Q: A tyrosine on a strand of the target, NrdI, sits in the middle of this site, flanked by hydrophobic and charged side chains. How does a 68-residue minibinder engage it?

Target sequence: MDTQDTQRERELSAPEIPAETEEGSAALGAVVYFSSASENTSRFIKNCHLEKQGINVYRIPLRPKEPALNVDEPYILVVPTYGGGNPKKAVPVQVKKFLNDPANRAGIQGVIASGNTNFGEAFCAAGDMISAKCKVPFMYYFELMGTQQDREKVTRGVVDFFTRRKTAQANTAQS

Starting binder: MTLDEAIEYLLEKYKGSLTPFQEGYLEKALKMAMKKKGKKELTKEELEEFVKKLIEKHPFSFKPLANQ

Here is the predicted structure of the unmutated complex.
Amino acid sequence: MDTQDTQRERELSAPEIPAETEEGSAALGAVVYFSSASENTSRFIKNCHLEKQGINVYRIPLRPKEPALNVDEPYILVVPTYGGGNPKKAVPVQVKKFLNDPANRAGIQGVIASGNTNFGEAFCAAGDMISAKCKVPFMYYFELMGTQQDREKVTRGVVDFFTRRKTAQANTAQS
Amino acid sequence: MTLDEAIEYLLEKYKGSLTPFQEGYLEKALKMAMKKKGKKELTKEELEEFVKKLIEKHPFSFKPLANQ
């Protein structure tokens, strides 16, 4: 674990300050994901254990009856690719609905996509399409349920991204 | 170069400039490209062309490298 990620843990430094942790510490960042009824993406995200790293995790509703999700903080989006190789159908309709809300669109920092390599060049087209439309990095991709290595890379990548973002914000605020 | 050699070359060439996501993306994309073409090795020139095209395709993912 990078010491930058543990800087806000309940690690006991010389406690000249009232017990630091401080209350309600702000999250380091957020992940918003969509997962179909297969639950492949949901299981991938669950097994990353991102909350232990200070990352809030939100799920885009599967069904129309569920309340719409609003996310008021910066986040990385994780989505499966639909459409069986047809890029025009690659982005799940629930993800389109979420991103069409300007408040939600404003927070996206990047996208991670899953896909099925049997679909050829449109394998992870949802990531390409969201990256182009929202002008954010297509950060990573994996096949189906992903591997343990995929989970490790996503966890490190998410934490690294938000740690770097936090540092950059601190520097800008000083100007 | 084999896949492993190419990845090591890129990691060394861009050391300190790549985020963990960028490293992982490059590795996956190169592996897929070589597999699709049925190649077990590529030249340095082919690798550099691959990286150039990847950066052009993903302008938001590799902005710092695009200026190199």

A: All structures and binding effects here are model predictions, and experiments could show something different. That tyrosine is Y141; every residue mentioned from I76 upward is the target's, and lower numbers are the binder's. The binder's second helix lays Y25, K28 and A29 against Y141, while F21 sits among I112, M139, Y140, V154, G157 and V158. On its fourth helix, F60 and S61 meet the loop from K135 to F138. Each mutant is compared with the template, the best design so far, initially the starting binder.

Q: Is T19N/E27Y/K28V/M32W tolerated without loss of affinity?

A: No, much of the predicted affinity is lost. Two salt bridges disappear, E27 to K153 and K28 to D150. N19 only grazes R164, and W32 rests on T117 where methionine rested on F123. Losing the charge pairs plausibly hurts, but the four substitutions cannot be separated.

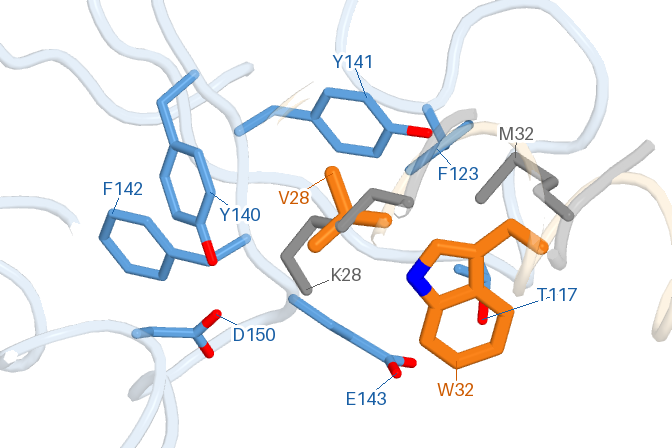
K28V and M32W near F123, Y141 and D150, with old side chains gray, new ones orange and target residues blue. In every panel, a dashed line is a polar contact in that particular model; the description keeps to bonds found in a majority of the models.

Q: For Y25I/K36N, in which direction does any change in binding go?

A: Sharply downward, in the model. Y25 spans F138 through Y141, whereas isoleucine reaches only Y141, and the A29 backbone loses its hydrogen bond to that residue. K36 has no lasting contact to give up, so the missing ring is the likelier cause.

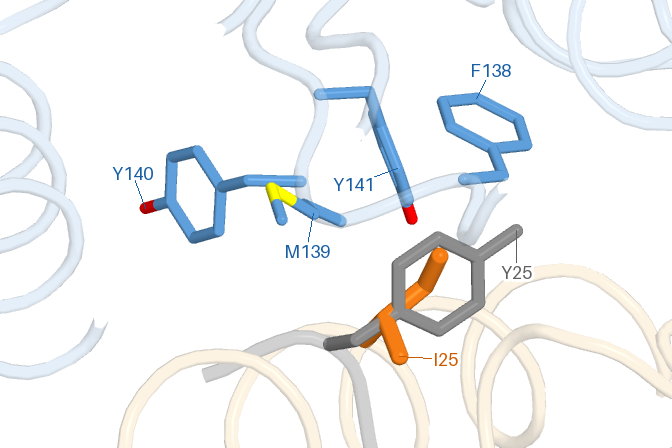
Y25I beside F138, M139, Y140 and Y141.

Q: Is M32W/F60E likely to make the binder stickier?

A: No, it is predicted to be less sticky. F60 lies against K135 and V136, but glutamate hardly reaches them and forms no salt bridge with the lysine. This patch may suit a ring better than a charge, although W32 also abandons F123, this time for G120.

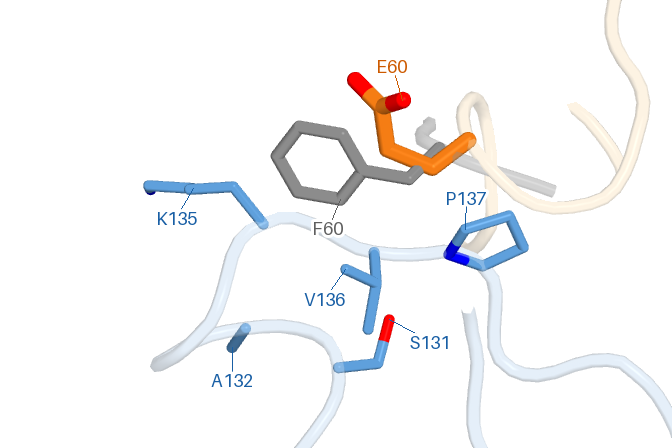
F60E near K135, V136 and P137.

Q: Does affinity survive L18Q/G24K/E27D/F60Y?

A: No, predicted affinity falls steeply. K24 pairs with D150 and Y60 adds A132 to its contacts, but the shorter D27 loses K153 and Q18 leaves R164. The binder shifts, breaking contacts at T19, P20 and F21. A long side chain replacing glycine may displace the helix.

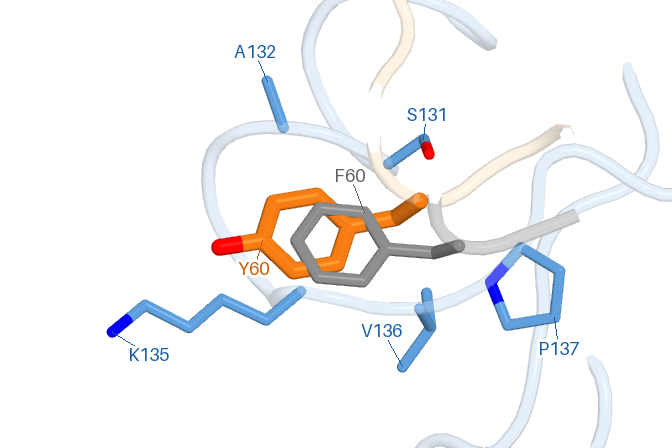
F60Y near A132, K135 and V136.

Q: Which way, if at all, does binding move with G24Q/F60L?

A: Computed binding deteriorates greatly. Neither new side chain holds on to the target, so the contacts of F60 with K135 and V136 are gone. Y25 and K28 both lose Y140, which again suggests limited room at position 24, though leucine could be responsible too.

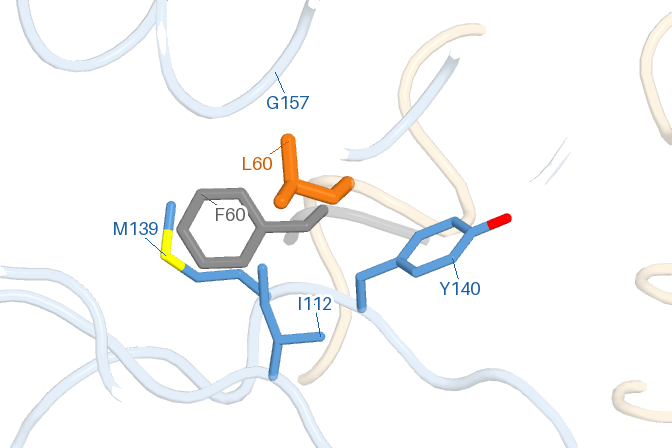
F60L, with the old binder laid onto the new pose and target residues I112, M139, Y140 and G157 drawn.

Q: Would G24Y/A29R/K36H/S61K make it stickier?

A: No, likely far less sticky, by prediction. Y24 leans on Y140 and K153, R29 leans on Y141, and K61 pairs with D128, while position 36 stays free. But the hydrogen bonds from A29 to Y141 and from S61 to the F138 backbone vanish. The added bulk apparently fails to replace a close fit.

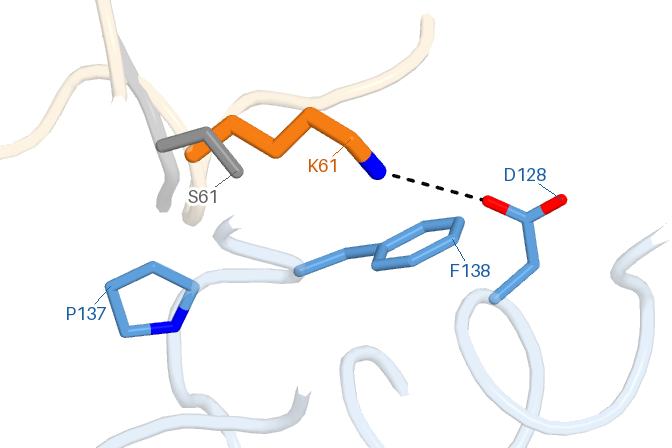
S61K near D128, P137 and F138.

Q: Is L3Y/Y25F tolerated?

A: Yes, and predicted affinity even improves, so this becomes the template. Position 3 stays clear of the target. F25 keeps F138, Y140 and Y141 while losing M139. Shedding a hydroxyl may suit these aromatic neighbors, but the contacts show no obvious gain, and L3Y could contribute indirectly.

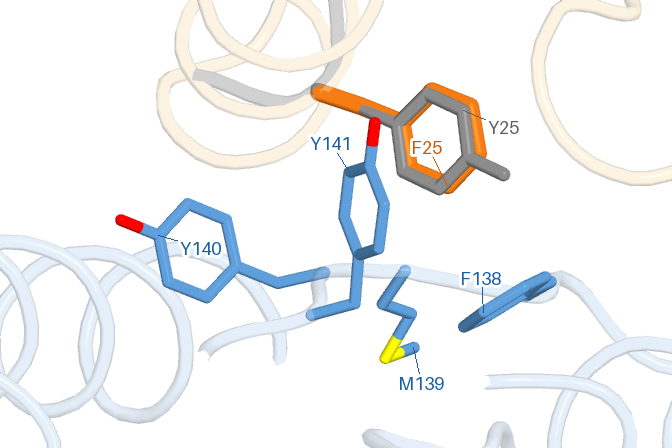
Y25F against F138, M139, Y140 and Y141.

Q: What direction does binding take with F21Y/F25I?

A: Steeply downward in the prediction, with no reliable bound arrangement from which to read new contacts. One substitution brings a hydroxyl to the hydrophobic pocket around F21, and the other removes the ring spanning F138 to Y141. Either could be damaging.

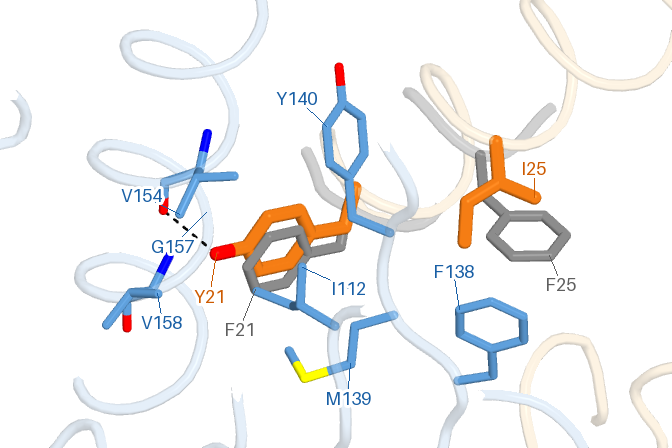
F21Y and F25I with I112, F138, M139, Y140 and V158.

Q: Is K28R/F60Y likely to add stickiness?

A: No, modelled binding is about unchanged, and the template stays. Arginine preserves the D150 salt bridge, trades Y140 for F142 and hydrogen-bonds to the Y141 backbone. Y60 covers K135 and V136 as phenylalanine does. Both retain the original chemistry, which probably explains the tie.

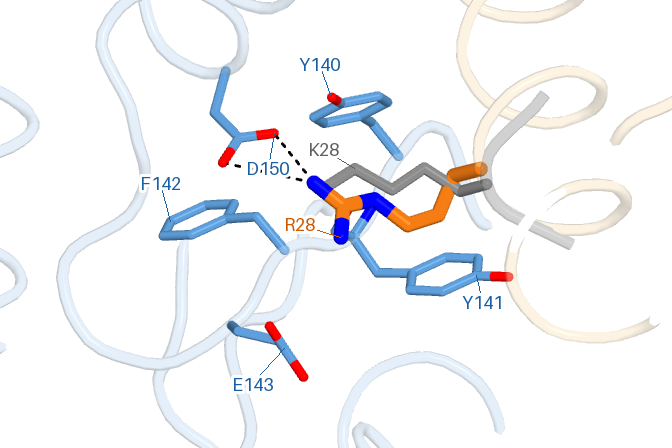
K28R near Y141, F142 and D150.

Q: Can the binder take F21Y/F60Y without losing affinity?

A: No, the predicted loss is large, and the binder's placement is too uncertain to assign contacts. Since F60Y is tolerated alongside K28R, suspicion falls on F21Y. In this template, its hydroxyl may fit poorly among I112, M139 and V158.

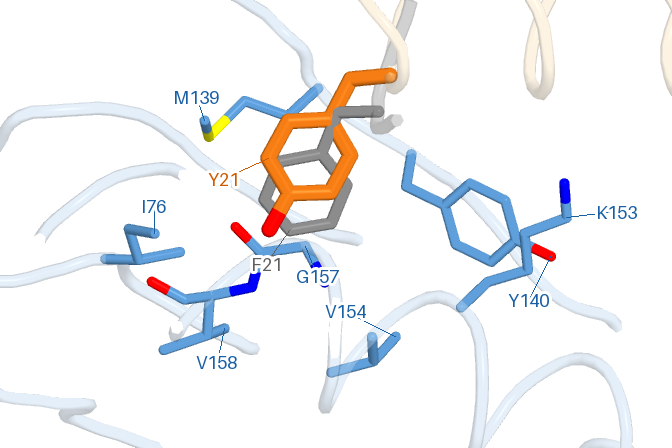
F21Y with I76, M139, Y140, V154 and V158.

Q: For E27L/A29L, does binding go up, go down or stay level?

A: It goes down in the model. Leucine at 27 cannot pair with K153 and finds no other partner. L29 presses against Y141, but its backbone no longer hydrogen-bonds there. Hydrophobic bulk seems a poor exchange for these polar interactions.

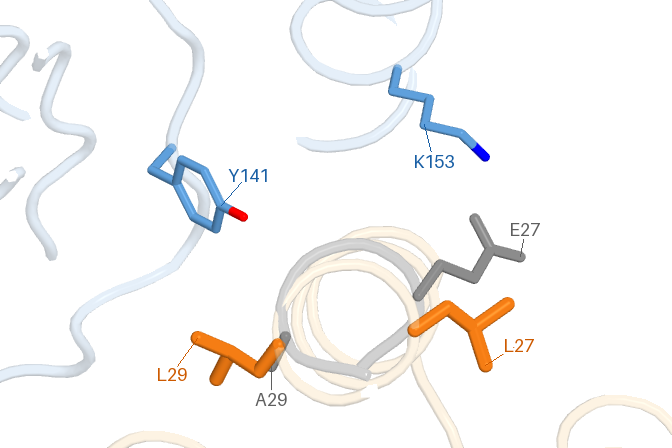
A29L and E27L beside Y141 and K153.

Q: Should F21L/A29L be stickier?

A: No, it is expected to be much less sticky. L21 keeps M139, Y140 and G157 but misses I112, V154 and V158, and L29 loses Y141 altogether. This fares worse than the previous A29L mutant, suggesting that leucine underfills the pocket.

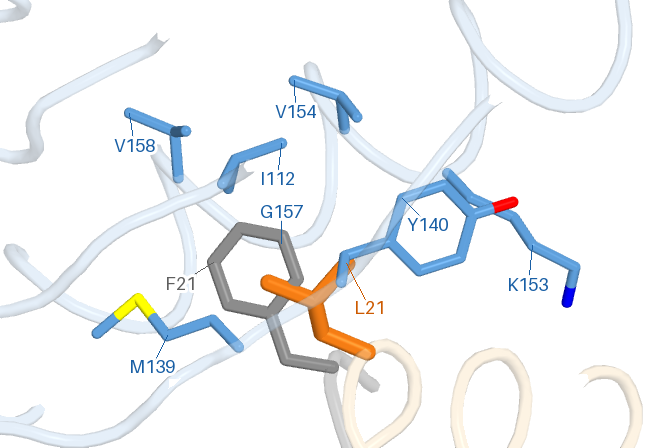
F21L among I112, M139, Y140, V154 and V158.

Q: Is affinity preserved with P20E/K28R?

A: Yes, predicted affinity is essentially unchanged, so neither is carried forward. P20 simply rests on D160, whereas E20 adds backbone hydrogen bonds and salt bridges to K153 and R156. R28 retains D150. However, E27 loses K153, so the glutamates may be competing, and exposed charge pairs often yield little net benefit.

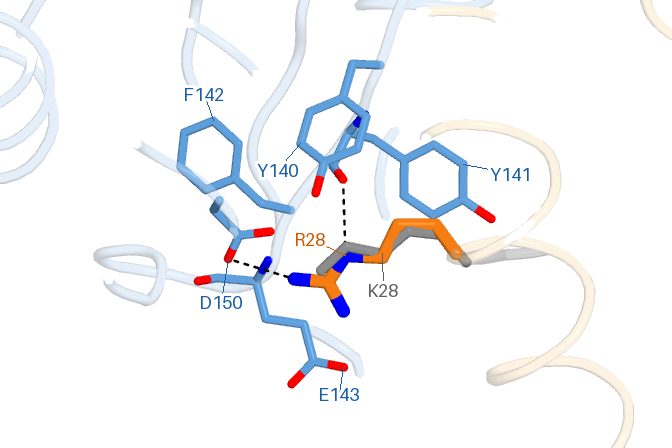
K28R beside Y140, Y141, F142 and D150.

Q: What is the direction of any change for F60Y/P64H?

A: Upward: computed binding improves, making this the template. Y60 extends the ring's contacts from K135 and V136 to P137, and the K28 backbone gains a hydrogen bond to Y141. H64 has no stable partner. F60Y brings no gain when paired with K28R, so P64H may matter indirectly.

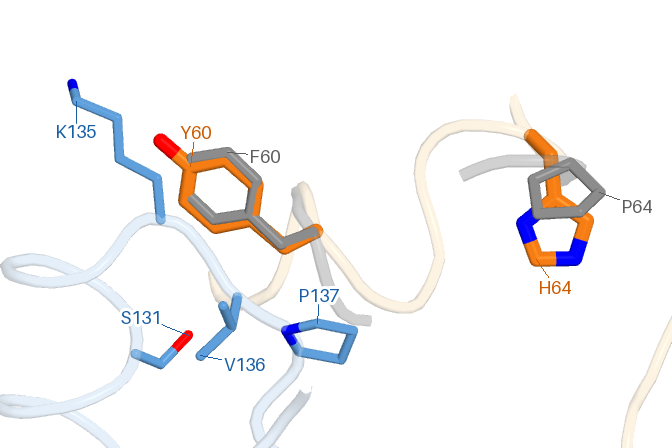
F60Y and P64H, with K135, V136 and P137.

Q: Is A29S/K31E/T43S/E56K likely to make it stickier?

A: Yes, it is predicted to be stickier and becomes the template. S29 keeps the backbone hydrogen bond to Y141 and adds another through its hydroxyl. The other three make no lasting target contact. F21 exchanges V154 for I76, while F25 loses Y140 and K28 its backbone bond. Serine is an appealing explanation, but is never changed alone.

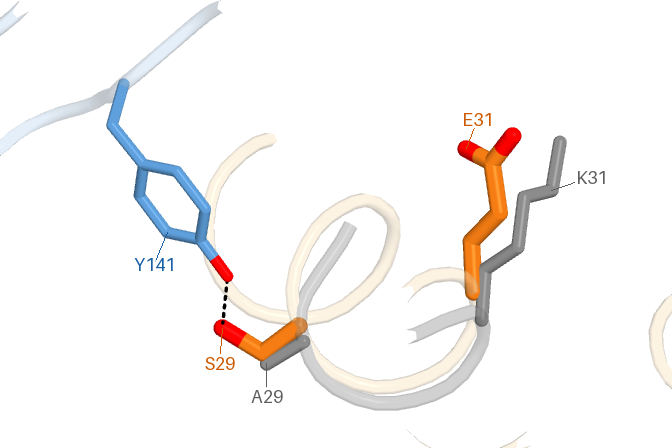
A29S and K31E, with Y141.

Q: Is S29G/K36I tolerated?

A: No, modelled affinity drops heavily. Glycine keeps the backbone bond to Y141 but lacks the hydroxyl, and may loosen the helix. K36, which pairs with E121 in this template, becomes an isoleucine that just brushes G120. New polar contacts from K35 to E143 and H58 to D128 apparently do not compensate.

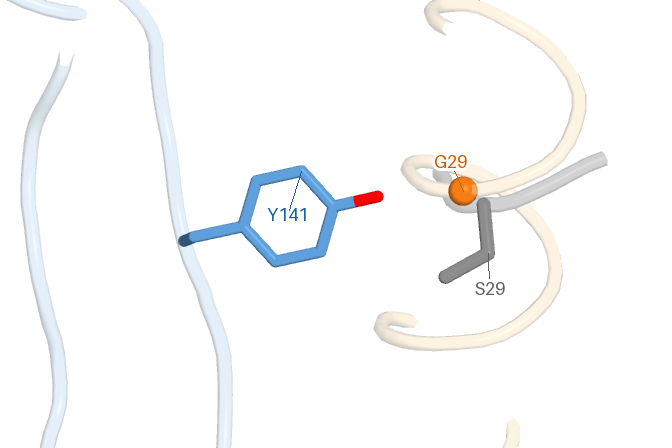
S29G beside Y141.

Q: In which direction, if any, does F21Y/G24A move binding?

A: In neither: predicted binding is about level, and the template stays. Y21 gives up I76, I112, Y140, G157 and V158, lying instead against P137, M139 and F161. A24 meets Y140 and K153 where glycine scarcely reaches. Tyrosine can therefore be accommodated, perhaps because alanine compensates or because this template allows the ring another position.

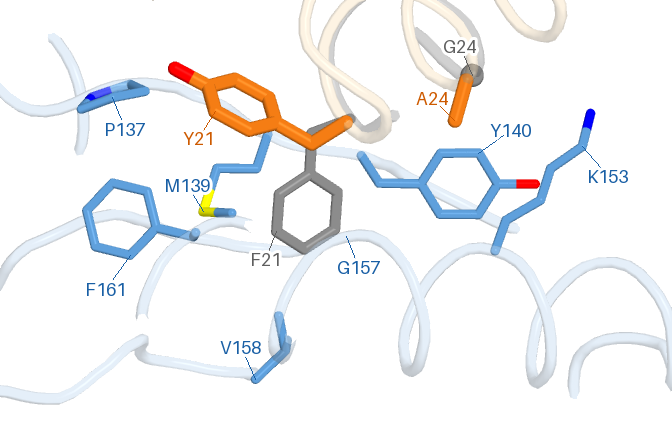
F21Y and G24A near P137, M139, Y140, K153 and F161.

Q: Would F21I/K28L make the binder stickier?

A: No, far less sticky according to the model. Like leucine before it, I21 reaches only M139, Y140 and G157, losing I76, I112 and V158. L28 still lies along Y140 and Y141 but cannot pair with D150. Both losses plausibly count.

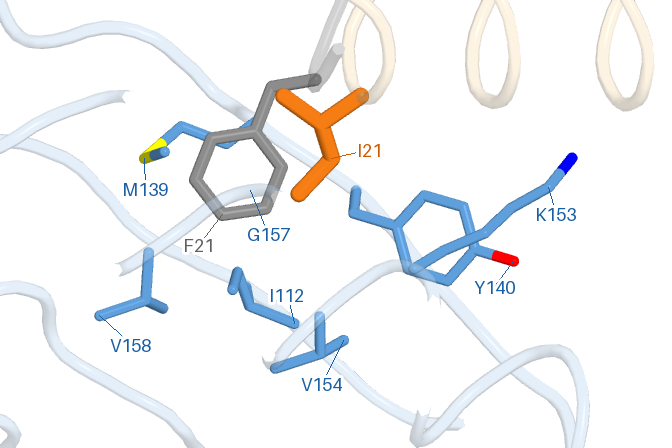
F21I among I112, M139, Y140, G157 and V158.

Q: Which design comes out best overall?

A: The one carrying L3Y/Y25F/A29S/K31E/T43S/E56K/F60Y/P64H. It is predicted to bind far better than the starting binder, with a confidently modelled interface.

Its sequence is: MTYDEAIEYLLEKYKGSLTPFQEGFLEKSLEMAMKKKGKKELSKEELEEFVKKLIKKHPYSFKHLANQ

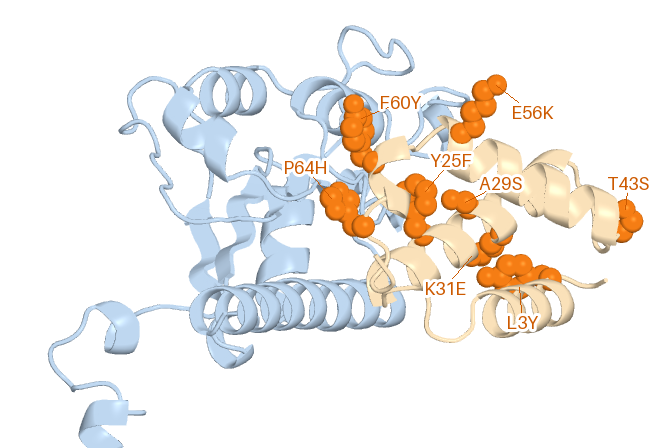
The final complex, with the target pale blue, the binder pale orange and side chains that differ from the start as orange spheres.

Q: What does this target want from a binder?

A: The predictions favor aromatic rings at three binder positions: phenylalanine at 21 for the pocket lined by I76, I112, M139 and V158, phenylalanine at 25 against F138 and Y141, and tyrosine or phenylalanine at 60 over K135 and V136. They favor small residues where the helix runs close, with glycine or alanine at 24 and serine at 29 bonding to Y141. Position 28 suits lysine or arginine, whose long chain lies along Y141 while the charge meets D150. Around the edge, the best design pairs E27 with K153 and K36 with E121, rests M32 on F123 and bonds S61 to the F138 backbone.

The predictions disfavor non-aromatic replacements at 21, 25 and 60, bulk at 24, 29 and 32, and removing the charge at 27 or 28, while tyrosine at 21 depends on its context. Every mutant combines substitutions, so each of these preferences is an inference.